# Mutations in a helical minibinder against a STAS/SEC14 domain-containing protein

The surface that the binder covers is largely helical and hydrophobic, rich in tryptophan, with an arginine at one edge and loops carrying aspartates at another. It belongs to a STAS/SEC14 domain-containing protein from Pseudomonadota, and the sequence here may be one domain of that protein. The binder has 94 residues and meets the target with two helices.

Target sequence: MITINQESNNLVIAMVLSEFTLADFKELEKAADYALQSQDKASLLIDLSDMLGFTVDVAWEEIRFARQHAKDFDRIAVVTDDQWVQWSTWLARIFTDAEMQVFDDYVTALAWVQKG

Starting binder: SPEDEEEIAELEYEMAEFAKVIEKLVPKLLKAVKEAKEVEYKIEHGHGSGELYERLAELEREIDALAYSILENLKEASKRLRRVRRIEKKMANQ

The predicted pose of the binder on its target:
């Protein structure tokens, strides 16, 4: 389950609750594409702190999306205290020019991603 | 309890084993990505050939396989961490 808010024309905030599904990923993809229609670059805050699980298929689609949009994002903040999810975020850094950072606190992540 | 502590230790051992696999795969992935970027650069600057396009396709398949395998190990490690946290929460509620 995913909740998505567009905080400004170029900042998308997503919160994942329970399982991160392919349908949830499609909603995130749509929101990111919409933000990119009005701006050359967008920023993402993805809050995974309440995520209870994900599948390899979803994580794989995230990697493909990062590769497809390698130059389209300015800052990507990911909120998680799961060291293995942190590692998957750092794996995605290989495929994007965006500044990517991992935080264990939403408020800190929001402040950082808005500096862009 | 001693049973809970022993289960946590086993789960942590499993996480370390997944981490060892990841440690072996990441350098291979980084090498493949570096080579793919070099081939892409040559193609973009007018040196494209059938051989370079074939090499790029081979590298992309290798990158996909390595990334998928790393993600599998990360998912399995995360699953163990969530189980450790459920046990720790149970112990704290006693």
């Amino acid at each position: 389950m995913i909740t998505i808010n567009q905080e400004s024309n170029n900042l998308v905030i997503a919160m994942v609750l329970s399982e991160f599904t392919l349908a949830d990923f499609k909603e995130l993809e749509k929101a990111a594409d919409y933000a990119l229609q009005s701006q050359d670059k967008a920023s993402l805050l993805i809050d995974l702190s309440d995520m209870l699980g994900f599948t390899v298929d979803v994580a794989w689609e995230e990697i493909r999306f990062a590769r497809q949009h390698a130059k389209d994002f300015d800052r990507i903040a990911v909120v998680t205290d799961d060291q293995w999810v942190q590692w998957s975020t750092w794996l995605a850094r290989i495929f994007t020019d965006a500044e990517m950072q991992v935080f264990d606190d939403y408020v800190t992540a929001l402040a950082w991603v808005q500096k862009g | 309890s001693p049973e809970d502590e022993e289960e946590i230790a086993e789960l942590e051992y499993e996480m370390a084993e997944f981490a060892k696999v990841i440690e072996k795969l990441v350098p291979k992935l980084l090498k493949a990505v570096k080579e793919a970027k070099e081939v892409e650069y040559k193609i973009e600057h007018g040196h494209g050939s059938g051989e370079l396009y074939e090499r790029l396709a081979e590298l992309e398949r290798e990158i996909d396989a390595l990334a998928y395998s790393i993600l599998e190990n990360l998912k399995e490690a995360s699953k163990r961490l969530r189980r450790v946290r459920r046990i720790e929460k149970k112990m704290a509620n006693q």

Every structure and binding effect described here is a computational prediction rather than a measurement. Each mutant is built on and compared with the working design, meaning the best binder so far. Mutations are always in the binder.

## L74W/K75F

Two neighbors in helix 2 become aromatic: L74, which lies against target W84, W87 and S88, and K75, which touches target F54 and V56. The predicted outcome for binding is a decline, and the pair is dropped.

The mutant cannot be placed reliably on the target, so its contacts are unknown. Adjacent rings may crowd the interface, but neither can be blamed individually.

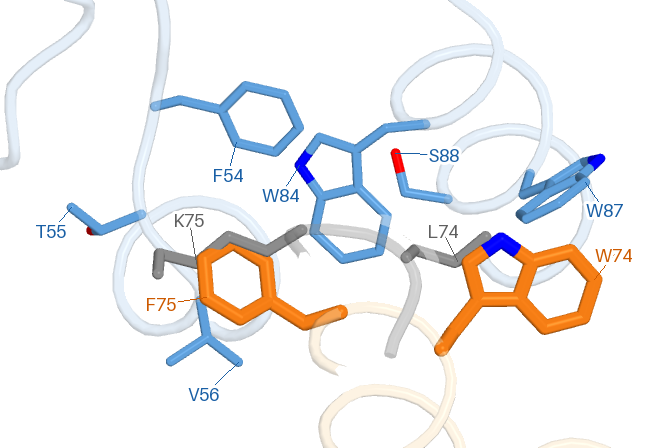
L74W/K75F with target F54, T55, V56, W84, W87 and S88; old side chains are gray, new ones orange and target residues blue. In every panel, a dashed line is a polar contact in that particular model; some don't hold up in repeat predictions, and the text doesn't count them.

## E72L

Binder E72, in helix 2, rests against target V56. The short version for E72L: likely no change in predicted binding.

Leucine touches the same valine, while binder Y68 loses contact with target W60. Trading a charge for a hydrophobic side chain seems to offer little here, and E72 stays.

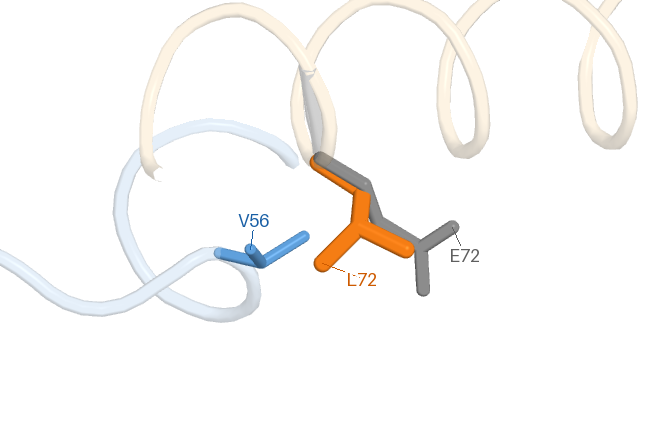
E72L beside target V56.

## K75H

Histidine replaces binder K75, whose long side chain lies along target F54 and V56. The computed verdict on K75H is unchanged binding.

H75 keeps those contacts, reaches target T55 and hydrogen bonds to the F54 backbone. Binder S78 also meets target F54. The new bond may only repay the cost of displacing water from the loop. The mutation is not kept.

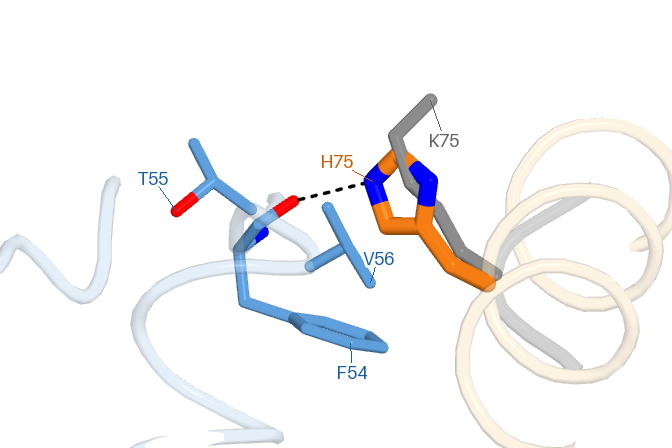
K75H with target F54, T55 and V56.

## V26M

Binder V26 sits in helix 1 and has no consistent contact with the target. V26M is predicted to leave complex formation unaffected.

The longer methionine reaches target W87 and L91. Holding a flexible side chain still has a cost, which may cancel the gain from burying it. The starting binder remains the working design.

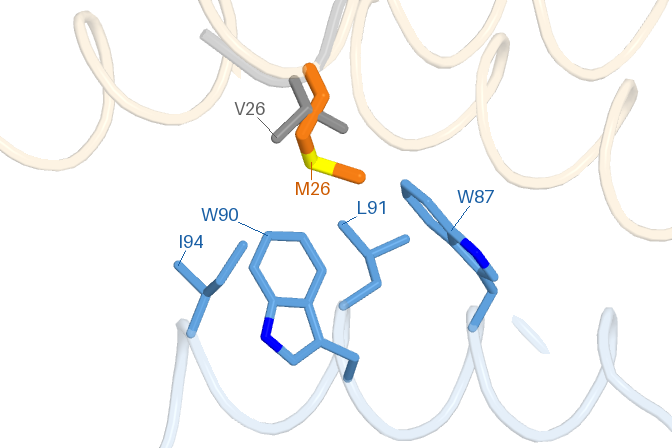
V26M with target W87, W90, L91 and I94.

## A77G

Binder A77, in helix 2, touches target W84, and glycine removes its methyl group. Summary for A77G: a large predicted improvement.

The backbone of G77 now hydrogen bonds to target W84. In helix 1, binder F18 and I22 gain contact with that tryptophan while A19 loses it. Removing the methyl probably lets the indole ring settle between the helices and offer its NH to a backbone carbonyl, outweighing glycine's usual cost to helix stability. A77G joins the working design.

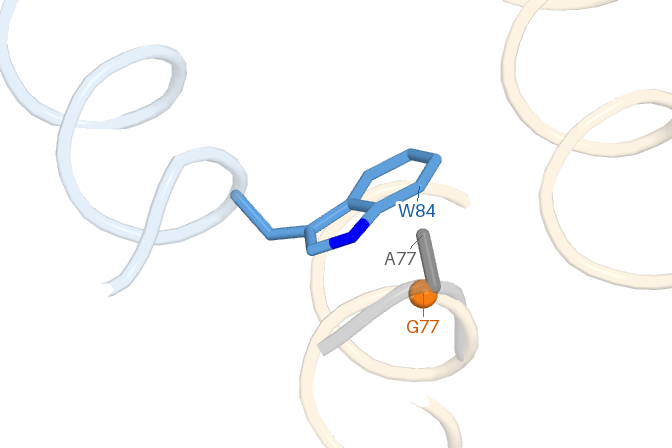
A77G beside target W84.

## E72Y/L74I

Tyrosine replaces binder E72 beside target V56, and isoleucine replaces L74 against target W84, W87 and S88. The predicted outcome for binding is an improvement.

Y72 only grazes the valine, and I74 keeps the partners that leucine had. Binder I22 gains contact with target W87 and binder S78 with target F54, while binder A67 leaves target W60. Isoleucine branches closer to the backbone and may fit better beside the tryptophans, although this mutant cannot separate the two mutations. Both are carried forward.

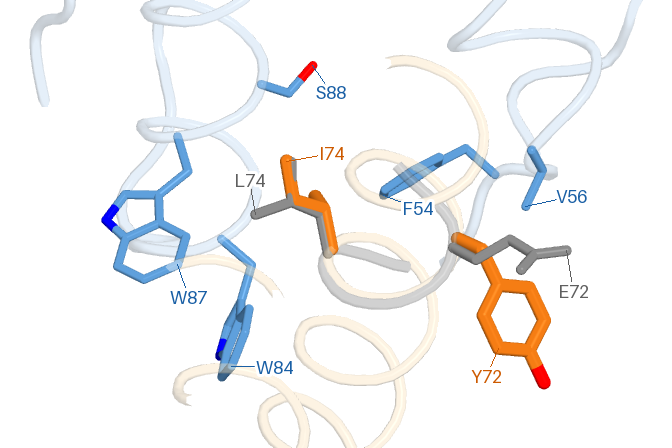
E72Y/L74I with target F54, V56, W84, W87 and S88.

## Y72V/L81N

Binder Y72 is at the fringe of target V56, while L81, further along helix 2, covers target D82 and W84. The computed verdict on Y72V/L81N is reduced binding, so neither is kept.

V72 makes firmer contact with the valine, and binder A67 returns to target W60. N81 touches target W84 but not D82, and the hydrogen bond from binder G77 disappears. A small polar residue at 81 may support the tryptophan less well, though V72 could also contribute.

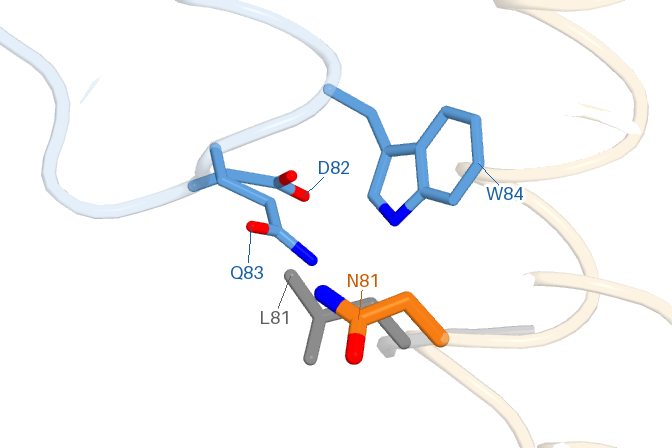
L81N with target D82, Q83 and W84.

## F18L/K75R

In the working design, F18 in helix 1 touches target W84, and K75 touches target F54. F18L/K75R is expected to leave complex formation unaffected.

L18 still meets the tryptophan, suggesting that this contact does not require a ring. R75 hydrogen bonds to the backbone of target F54 and lies along F54, T55 and V56. These additions bring no net gain, and the pair is set aside.

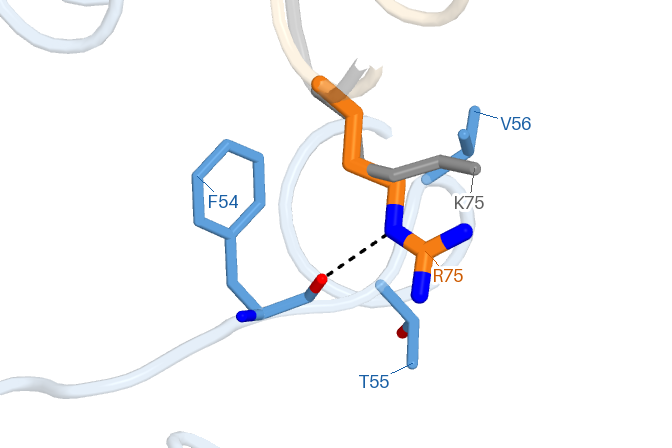
K75R with target F54, T55 and V56.

## K75R

Here arginine replaces binder K75, next to target F54, with F18 left in place. Summary for K75R: a neutral change in predicted binding.

Arginine again bonds to the backbone of target F54 and spreads over F54, T55 and V56. As with histidine, extra contact along this exposed stretch seems worth little. Comparison with the previous mutant suggests that F18L is also roughly neutral. K75 stays.

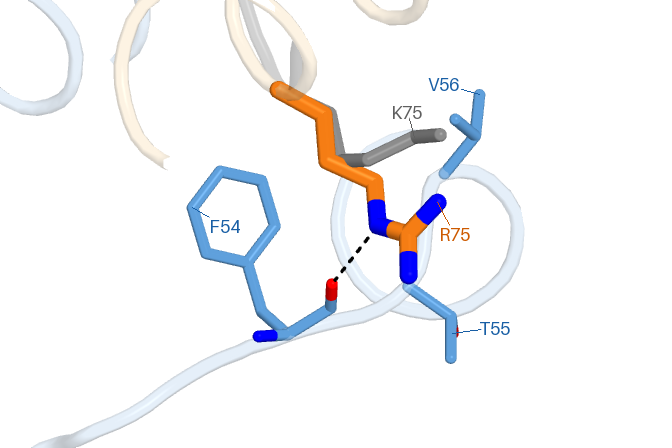
K75R alongside target F54, T55 and V56.

## M15Q/L81N

Two hydrophobic binder residues become amides: M15 in helix 1, which touches target W84, and L81, which touches target D82 and W84. The predicted outcome for binding is a decline.

Both still contact the tryptophan, and Q15 hydrogen bonds to it while N81 bonds to target D82. Further away, binder E60 loses its salt bridge to target R67. Both L81N mutants have now fared worse, hinting that a polar group is a poor substitute for leucine's hydrophobic cover. The pair is dropped.

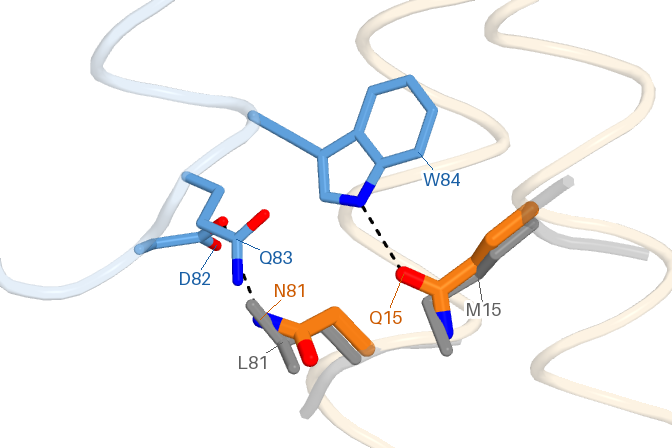
M15Q/L81N with target D82, Q83 and W84.

## M15Q/S78H

Binder M15 lies against target W84, while S78 in helix 2 touches target F54 and W84 and hydrogen bonds to D82. The short version for M15Q/S78H: no expected change in binding.

H78 preserves serine's interactions, and Q15 again adds a hydrogen bond to the tryptophan. That Q15 is tolerated here points toward L81N as the cause of the previous decline, without proving it. The working design is unchanged.

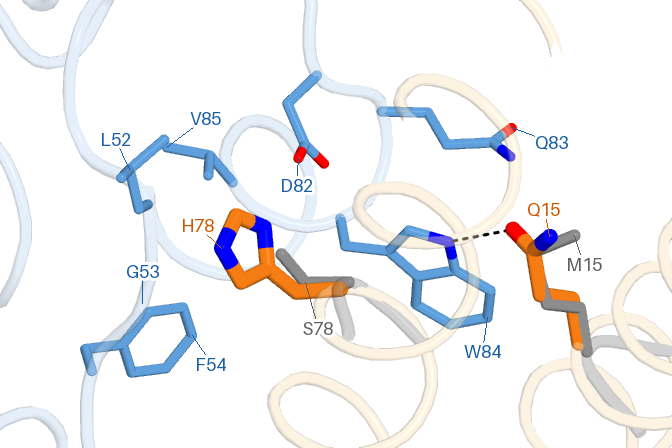
M15Q/S78H with target L52, G53, F54, D82, Q83, W84 and V85.

## N73H/L81M

Binder N73, in helix 2, only brushes target W84, whereas L81 sits against both W84 and D82 of the target. The computed verdict on N73H/L81M is reduced binding.

H73 remains marginal and M81 keeps leucine's partners, so the contacts do not explain the result. Leucine's shape may matter as well as its hydrophobicity, but an effect of H73 cannot be excluded. Neither mutation is kept.

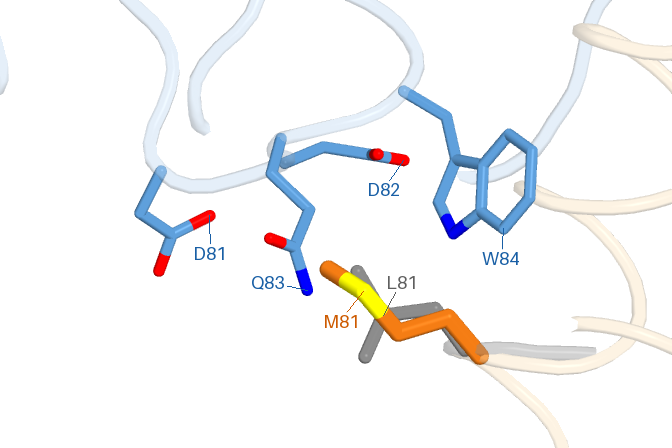
L81M with target D81, D82, Q83 and W84.

## R82Q

Binder R82, late in helix 2, leans on the target loop residue L52. R82Q is predicted to leave complex formation unaffected.

Glutamine gives up that contact and hydrogen bonds to target D82 instead. One peripheral interaction appears to substitute for another, so a positive charge does not seem essential here. The working design retains R82.

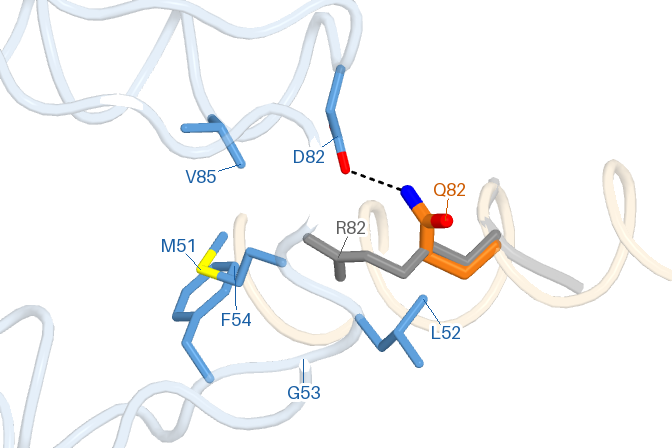
R82Q with target M51, L52, G53, F54, D82 and V85.

## I74L/S78H

Binder I74, against target W84, W87 and S88, reverts to leucine, and histidine replaces S78 beside target F54, D82 and W84. Summary for I74L/S78H: a predicted setback.

L74 no longer touches target W84, and binder I22 loses target W87. H78 keeps serine's partners, reaches target V85 and bonds to the backbone of target L52. Because S78H is tolerated alongside M15Q, looser packing around leucine is the likelier cause. The pair is not carried forward.

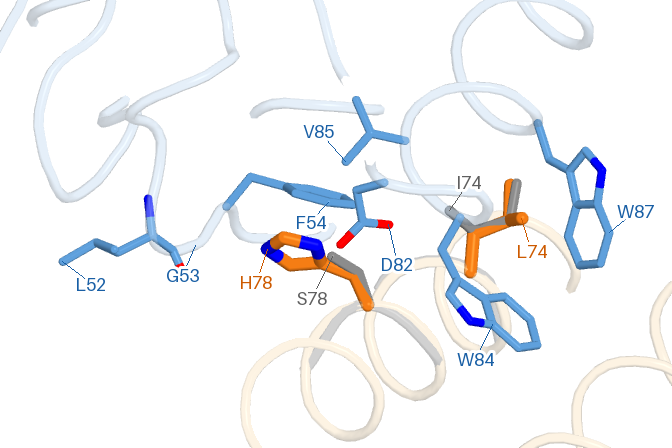
I74L/S78H with target L52, G53, F54, D82, W84, V85 and W87.

## R82P

Proline takes the place of binder R82, which touches target L52. The predicted outcome for binding is a decline.

P82 makes no lasting contact with the target, and the bond between binder G77 and target W84 is lost. Since glutamine is tolerated here, the cause probably lies in the backbone: proline lacks the amide hydrogen that a helix uses and may distort the stretch around the tryptophan. R82 stays.

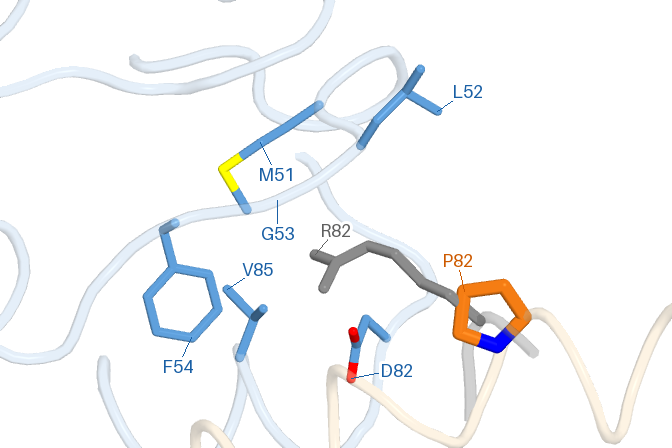
R82P with target M51, L52, G53, F54, D82 and V85.

## L30I/G77W

Binder L30, in helix 1, contacts target W90 and I94, and G77 makes the backbone hydrogen bond to target W84. L30I/G77W is predicted to strongly disfavor complex formation.

I30 retains only a faint contact with target I94. W77 loses the hydrogen bond and merely skims target Q83 and W87, and binder M15, F18 and I22 all part from target W84. New contacts from binder D64 to target W60, and from binder L71 to target I63 and W84, do not compensate. The bulky ring probably takes the space that target W84 needs, though L30I may share responsibility. Both are discarded.

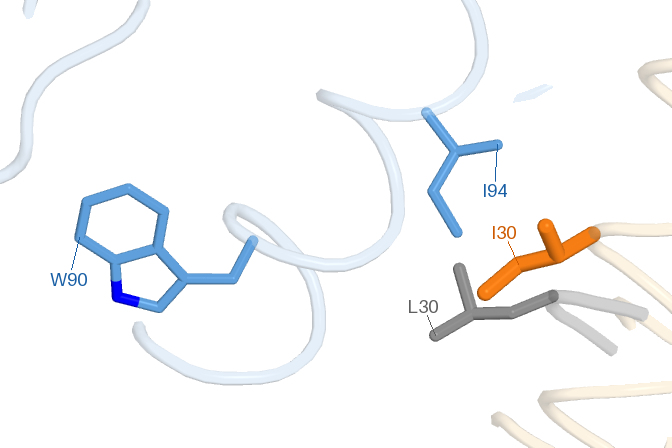
L30I with target W90 and I94.

## Y68R/L71A

In helix 2, Y68 covers target V56 and W60, and L71 meets target A59, W60 and L91. The short version for Y68R/L71A: likely no change in modelled binding.

R68 keeps only target W60, and A71 no longer reaches target L91. Binder E23, L29 and A67 gain contact with target W87, I94 and W60, respectively, while binder V33, I74 and R82 lose target I94, W87 and L52. The binder may shift enough to balance its losses. The mutations are not adopted.

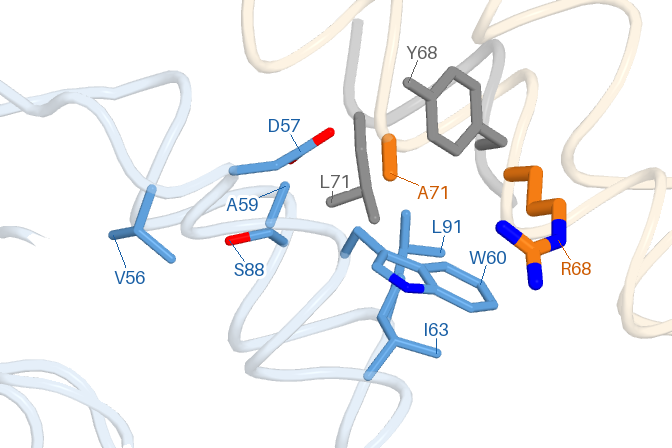
Y68R/L71A with target V56, D57, A59, W60, I63, S88 and L91.

## F18V/I74Y

Binder F18 touches target W84 from helix 1, and I74 meets target W84, W87 and S88 from helix 2. The computed verdict on F18V/I74Y is greatly reduced binding.

V18 still touches target W84, but Y74 leaves it, lying instead against target W87, S88 and L91. Binder I22 also loses target W87. Poor accommodation of a large ring at 74 would fit both this mutant and L74W/K75F, although the smaller V18 may contribute. The pair is dropped.

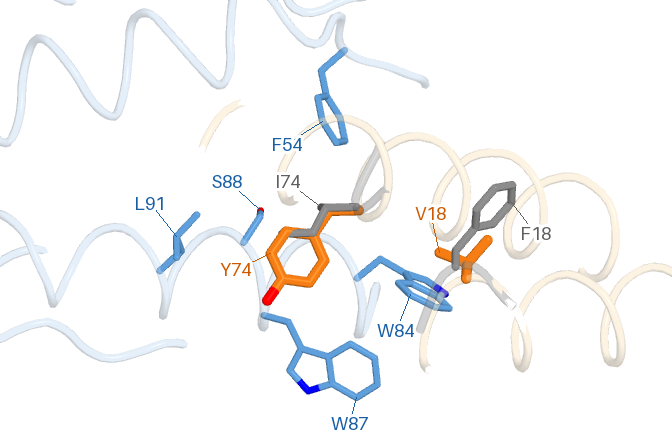
F18V/I74Y with target F54, W84, W87, S88 and L91.

## The final design: E72Y/L74I/A77G

The best design overall carries E72Y, L74I and A77G. It is predicted to bind far better than the starting binder, and its interface is modelled with confidence.

Final binder: SPEDEEEIAELEYEMAEFAKVIEKLVPKLLKAVKEAKEVEYKIEHGHGSGELYERLAELEREIDALAYSILYNIKEGSKRLRRVRRIEKKMANQ

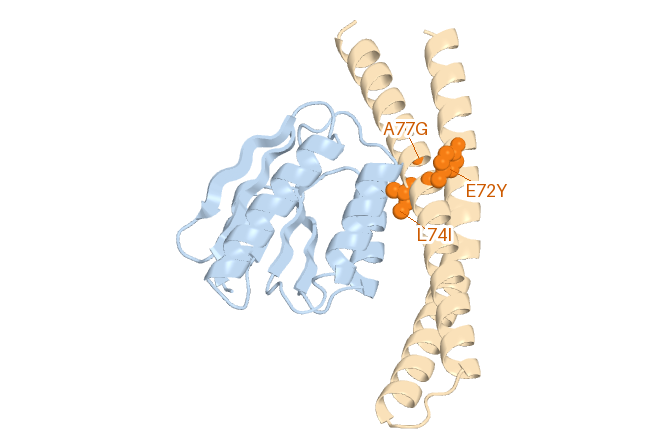
The final complex, with the target pale blue, the binder pale orange and the side chains that differ from the start as orange spheres.

## What this target wants from a binder

The predictions favor a close-fitting, mostly hydrophobic pocket for target W84, formed by binder M15, F18, I22, I74, G77, S78 and L81. Glycine at 77 has the clearest support, since it brings a large gain alone, apparently by opening the backbone to the indole. Isoleucine at 74 and leucine at 81 also appear favored, though that evidence comes from paired mutations.

Around this pocket, the modelled interface uses hydrophobic binder residues V26, L30, V33, I63 and I70 to cover target W90, L91, I94 and F95. Binder E60 and D64 pair with target R67, and binder R85 with target D81, but no mutant tests these salt bridges directly. Binder positions 15, 18, 26, 68, 71, 72, 75, 78 and 82 each tolerate at least one substitution, and added contacts there often bring no predicted gain.

The predictions disfavor proline at binder position 82 and, with the caution due to paired mutations, large aromatic side chains at 74 or 77 and asparagine or methionine at 81. Above all, they favor leaving room for target W84 between the binder's helices.